# Changing a nanobody around a tryptophan on a tick NTF2-related protein

A tryptophan sits on a strand of the NTF2-related export protein from Rhipicephalus ticks, offering a binder both a broad ring to lean on and a backbone to pair with. Nearby are a helix of mixed polar and hydrophobic residues and a short polar loop. This site was the target of a 113-residue nanobody, whose mutants were each built from the current lead and compared with it. All structures and effects on binding here were computed, and none was measured.

Target sequence: MAGLRGPDARFHQQADQATKAGEDFARLFYDTLEKRRHLLGNFFLDTANLVWNGNPYCTKEAIGRFYESLPACQTDVICADAQPFRGEFVQGQTAIHVVVAGQIKFSGKRWVPYTESFVLTAQDNVWKIAVDTFRFQEPAPM

Starting nanobody: QVQLQESGGGLVQPGGSLRLSCAASGTSLSTFNSGWYRQAPGKERELVASIPLFSRIKYAESVEGRFTISRDNVKNTLYLQMNSLKPEDTAMYYCRDFLLDSWGQGTQVTVSS

Residues are numbered sequentially along each chain, without an antibody numbering scheme, and every change is in the nanobody.

In the starting model, CDR1 placed F32 among the target's A21, F25, I96, L120 and the tryptophan, W127, while T31 hydrogen-bonded to the target's D24. In CDR2, L53 and F54 lay against the target helix around Q17. In CDR3, F98 paired its backbone with that of W127, and L99 and L100 covered the target's F25, L28 and F43.

## S28E + F54R

Predicted binding was weaker for this mutant. S28 in CDR1 had made no lasting contact, whereas F54 had rested against the target's Q14, Q17, A18, P84, T94 and I96. Burying a charged arginine on that uncharged surface may have been costly, but the mutant could not be docked with confidence, and the glutamate may also have contributed.

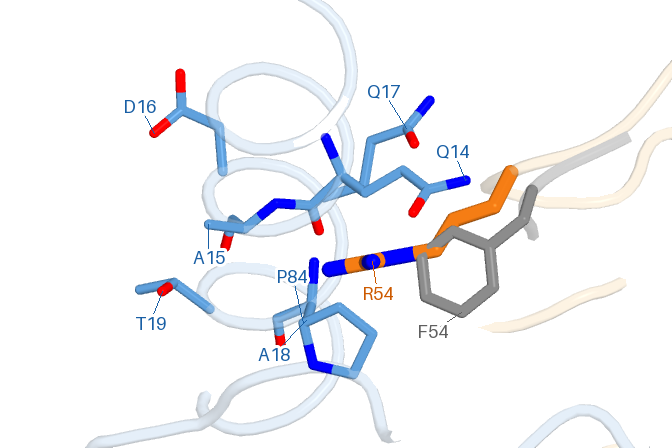
F54R overlaid on the earlier pose near Q14, Q17, A18 and P84, with the old side chain gray, the new one orange and target residues blue. Here and below, any dashes link polar atoms that lie close in one sampled model; the description keeps to bonds found in a majority of the models.

## S30D + F54L

This pair was predicted to be neutral, so the starting design remained the current lead. S30 in CDR1 had only grazed the target's D24 and L28, and the new aspartate put a negative charge close to D24. Leucine at 54 kept contact with the target's Q14 and T94 but gave up the rest of the ring's footprint, while T31 gained packing on the target's A21. A smaller hydrophobic residue was evidently tolerable at 54 in this setting.

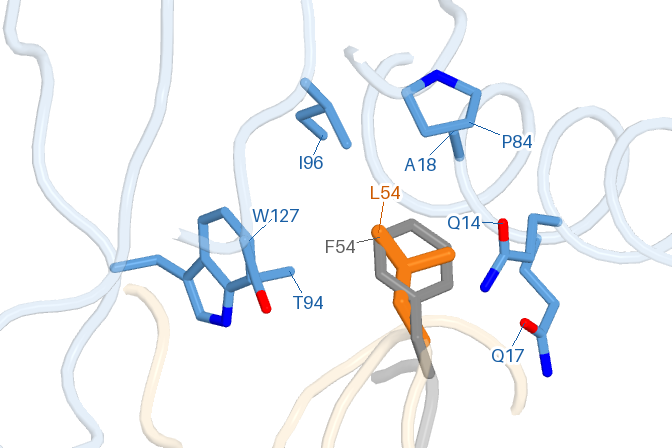
F54L beside the target's Q14, Q17, A18, T94 and I96.

## S30L + D101L

With these two leucines, the nanobody was predicted to bind worse. S30 had been at the fringe of the interface, and D101 in CDR3 had leaned on the target's V126. Leucine might seem a natural partner for valine, but no reliable complex emerged, and the old contacts do not explain the loss.

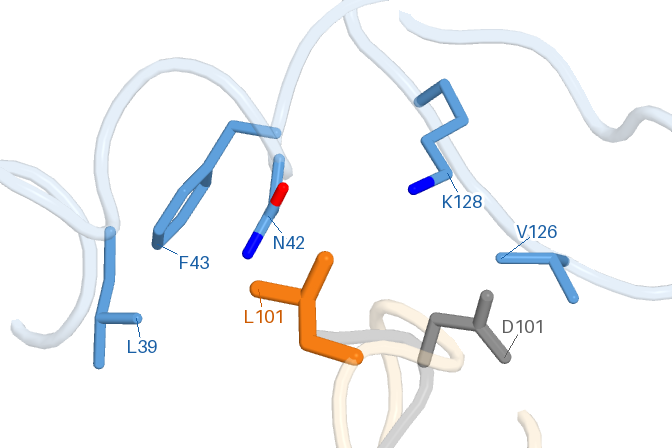
D101L superimposed on the earlier pose, near the target's N42, F43, V126 and K128.

## S28D + F32L

The combination was predicted to be deleterious and left the binding mode uncertain. S28 had no stable partner to lose, but F32 had filled the hydrophobic patch between the target's F25 and W127. Leucine is smaller and lacks a flat aromatic face, so poorer filling is a plausible cause, although the added aspartate was not tested separately.

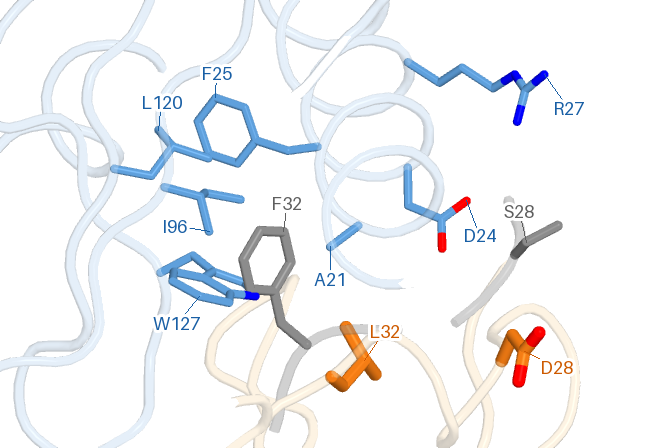
F32L and S28D, with the target's A21, D24, F25, I96 and W127.

## F32S + F98W + L100W

Predicted binding weakened with this triple change. Serine removed the ring from the patch occupied by F32. Meanwhile, bulky tryptophans replaced F98, which had lain on the target's N125 and V126, and L100, which had touched its F43. Either a cavity or crowding could explain the result, and there was no trustworthy structure to distinguish them.

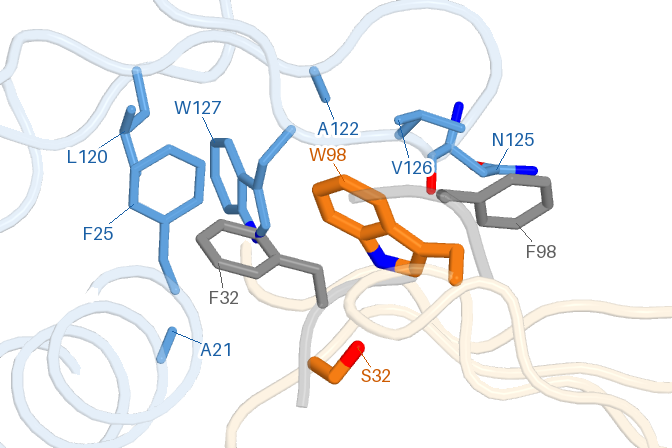
F98W and F32S among the target's F25, N125, V126 and W127.

## T27D + T31R + L100M

This mutant was predicted to bind worse, and its position on the target was unresolved. T27 in CDR1 had just brushed the target's L28, T31 had hydrogen-bonded to D24 and the backbone of A21, and L100 had met F43. Arginine can pair with an aspartate such as D24, and methionine remains hydrophobic, so the contacts identify no clear culprit.

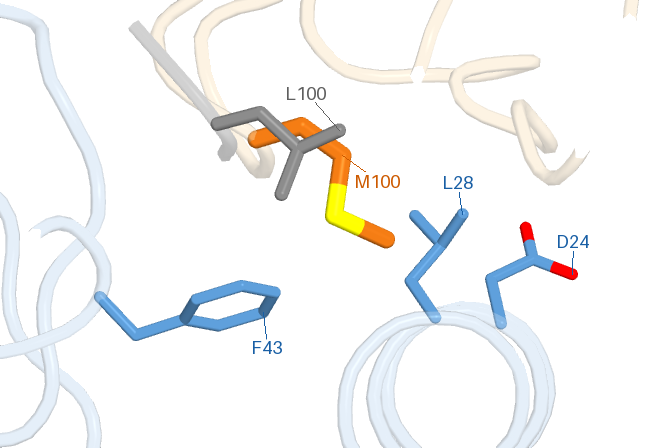
L100M laid onto the earlier pose, with the target's D24, L28 and F43.

## S50I + K58E

Predicted binding was stronger, and this mutant became the current lead. Neither CDR2 residue had made steady contact before. I50 now packed against the target's N125, E58 still had no regular partner, and N33 in CDR1 lost its packing on W127. The larger isoleucine may have helped by reaching the target loop, though the charge reversal at 58 could have acted at a distance.

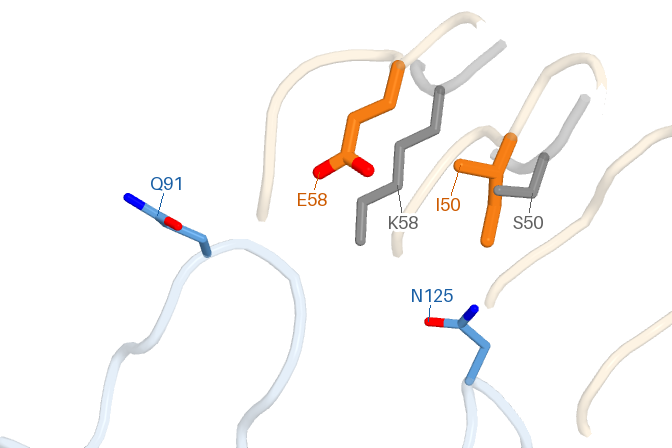
S50I and K58E, with the target's Q91 and N125.

## I50S + L53Y + F98I

These changes were predicted to be strongly deleterious, with no dependable pose. Returning to serine at 50 removed the side chain that had reached the target's N125. Tyrosine enlarged a residue lying against the target's Q17, A21 and W127. Isoleucine brought a branch close to the backbone at 98, where the nanobody had paired with W127, and may have disturbed that fit. The three effects could not be separated.

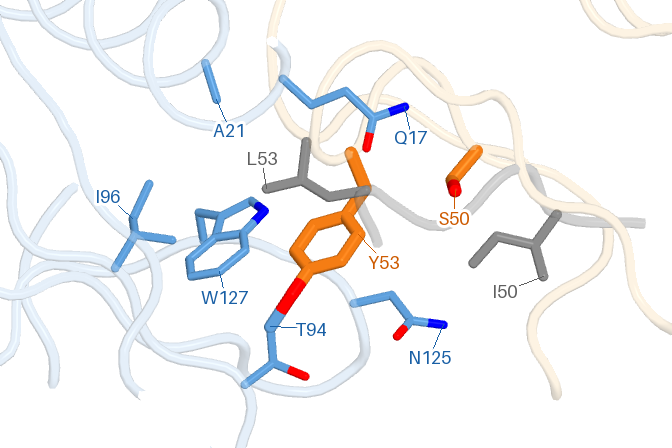
L53Y and I50S near the target's Q17, A21, N125 and W127.

## T31R + N33G + L53Y

The nanobody was predicted to bind far better, making this the current lead. Where T31 had hydrogen-bonded to the target's D24, R31 formed a salt bridge. It also packed on K20 and A21 and hydrogen-bonded to the K20 backbone, despite approaching the target's positively charged R27. Y53 kept leucine's contacts with Q17 and W127 and added a hydrogen bond to the backbone of the target's A18.

Glycine at 33 gave up asparagine's hydrogen bonds to the target's N125 and W127, perhaps freeing space for the loops to settle. L100 gained backbone pairing with W127, while I50 lost its packing on N125 and F54 lost Q14 and Q17. Both T31R and L53Y had appeared in mutants predicted to bind worse, so the accompanying changes evidently mattered.

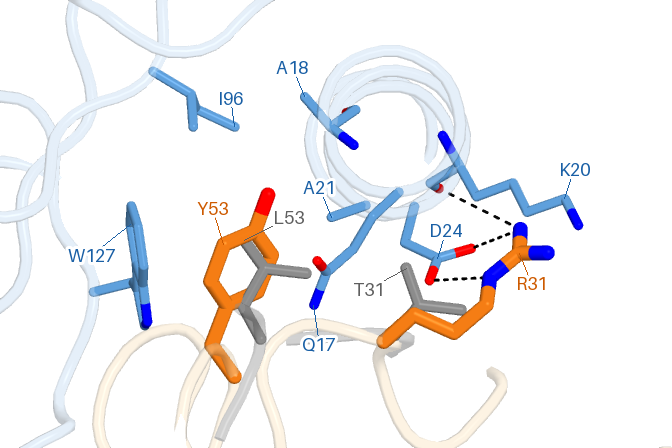
L53Y and T31R with the target's Q17, A18, K20, D24 and W127.

## I57T + F98I

Predicted binding was much weaker. I57 in CDR2 had no consistent target contact, while F98 had packed on the target's N125 and paired with the W127 backbone. Both mutants carrying F98I lacked a convincing pose, suggesting that isoleucine fitted poorly here, although threonine at 57 could have altered CDR2.

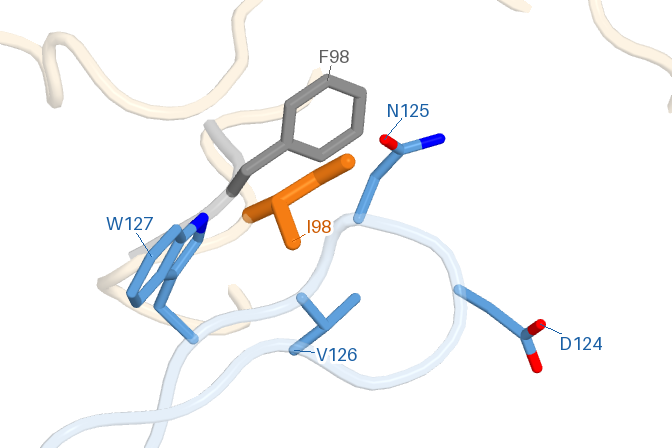
F98I overlaid on the earlier pose beside the target's N125, V126 and W127.

## P52D + F98E

This pair was predicted to be beneficial and became the current lead, with the nanobody in a shifted pose. P52 in CDR2 had scarcely reached the target's N125. D52 packed on both N125 and W127 and hydrogen-bonded to the tryptophan. E98 gave up the backbone pairing with W127, instead touching the target's V126 and bonding through its own backbone to N42.

F32 now paired with the W127 backbone and also packed on D24. I50 regained N125, while R31 let go of K20 and A21 but kept its salt bridge. Position 98 therefore did not require a ring in this arrangement, though the gain cannot be assigned to either change alone.

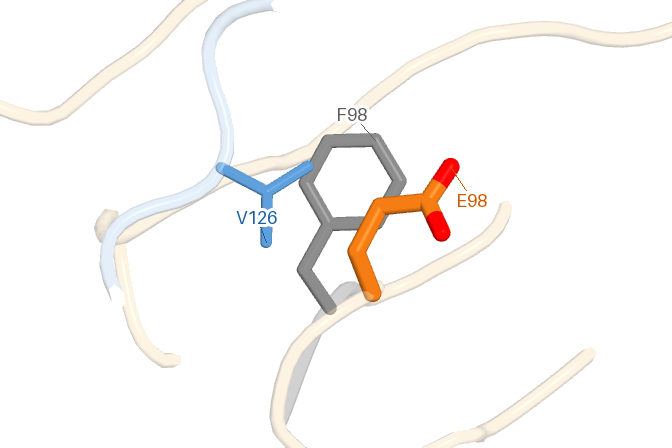
F98E beside the target's V126, with the old binder laid onto the new pose.

## F32L + Y53S

Shrinking these two residues made predicted binding far weaker, and no credible complex was found. F32 had been nestled against the target's A21, D24, F25 and W127. In the shifted pose, Y53 had lain along K20, A21 and D24, hydrogen-bonding to D24 and the K20 backbone. Serine retains a hydroxyl but lacks tyrosine's reach and surface, so both changes probably left gaps.

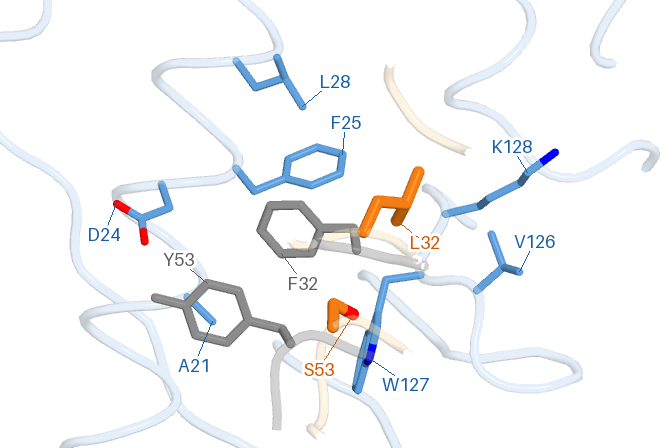
F32L and Y53S superimposed on the earlier pose, with the target's A21, D24, F25 and W127.

## F32I + F54L

This mutant was predicted to bind much worse and could not be placed reliably. It lost the ring at 32 and that of F54, which had covered the target's Q17, A18, A21, I96 and W127. F54L had been tolerated earlier, which points toward F32I, but F54 now contacted W127 and may have become more important.

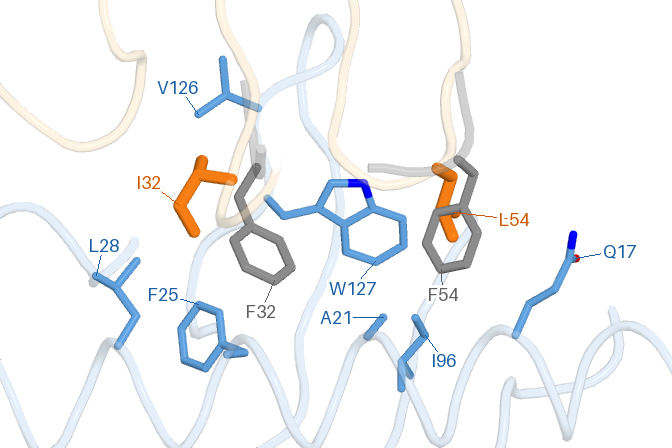
F32I and F54L laid onto the earlier pose near the target's Q17, F25, I96 and W127.

## D52S + L100M

The predicted effect was strongly deleterious, leaving the pose in doubt. Serine is shorter than D52 and may have been unable to keep its packing and hydrogen bond with the target's W127. Methionine swapped the compact leucine on the target's F43 for a more flexible chain. L100M had also appeared in an earlier unfavorable mutant, but never alone.

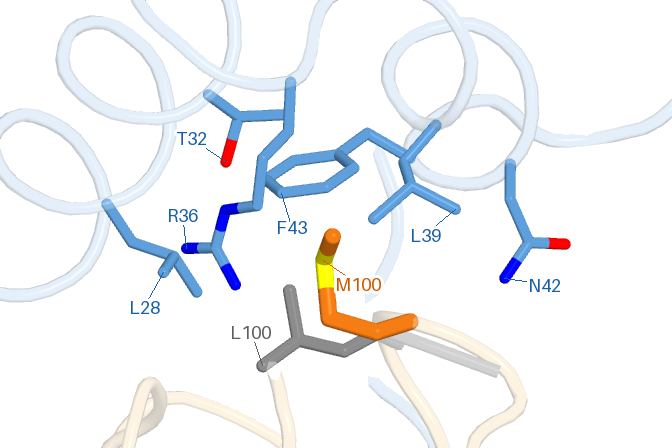
L100M overlaid on the earlier pose, near the target's L28, L39, N42 and F43.

## G33F + I50L

Predicted binding fell sharply with this pair. G33 had sat just within reach of the target's N125 and V126, and I50 had packed on N125. A phenyl ring may have crowded that space, and leucine's different branching may have spoiled the fit. Without a well-defined complex, both remain inferences.

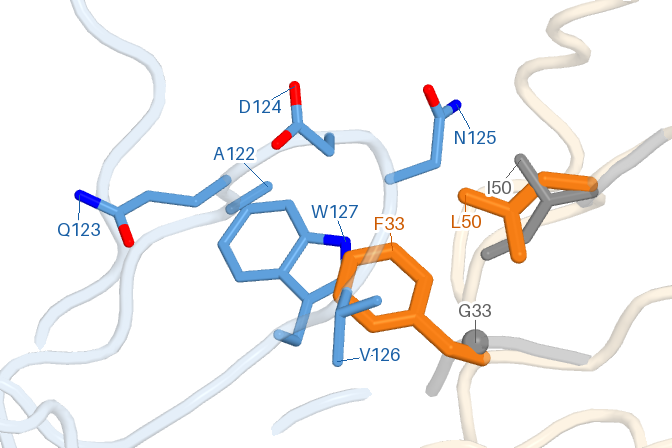
G33F and I50L superimposed on the earlier pose beside the target's D124, N125, V126 and W127.

## The resulting design

The best design carried T31R + N33G + S50I + P52D + L53Y + K58E + F98E. It was predicted to bind far better than the starting nanobody, with a confidently modelled interface.

Final nanobody: QVQLQESGGGLVQPGGSLRLSCAASGTSLSRFGSGWYRQAPGKERELVAIIDYFSRIEYAESVEGRFTISRDNVKNTLYLQMNSLKPEDTAMYYCRDELLDSWGQGTQVTVSS

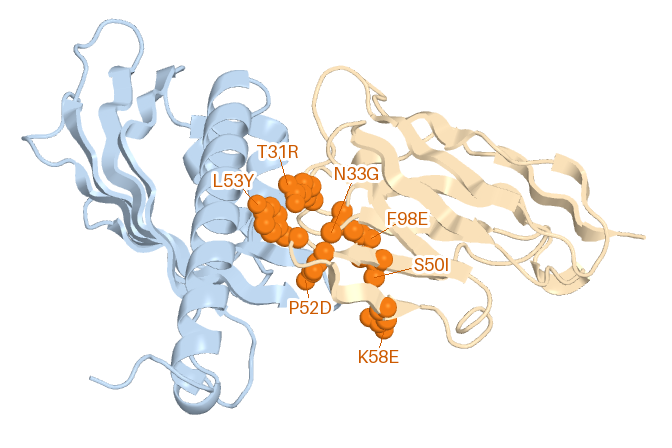
The final complex, with the target pale blue, the nanobody pale orange and side chains that differ from the start as orange spheres.

## What this target wants

The predictions favored surrounding the target's W127 with a phenylalanine at 32 that packed on it and paired with its backbone, a hydrogen-bonding aspartate at 52, and a hydrophobic residue at 54, preferably phenylalanine. Along the target helix, they favored arginine at 31 and tyrosine at 53, both engaging D24.

Near the target's N125, the preferred combination was isoleucine at 50 with glycine at 33. In CDR3, leucines at 99 and 100 covered the target's F25 and F43, and glutamate suited 98 alongside D52. The nanobody's E58 ended up near the like-charged D124 of the target, so its value was less clear.

The predictions argued most consistently against replacing F32 with a smaller residue. They also disfavored mutants with bulk at 33, serine at 52 or 53, arginine at 54, isoleucine at 98 or a replacement for L100. Since every mutant combined changes, these preferences are best read as belonging to the combinations tested.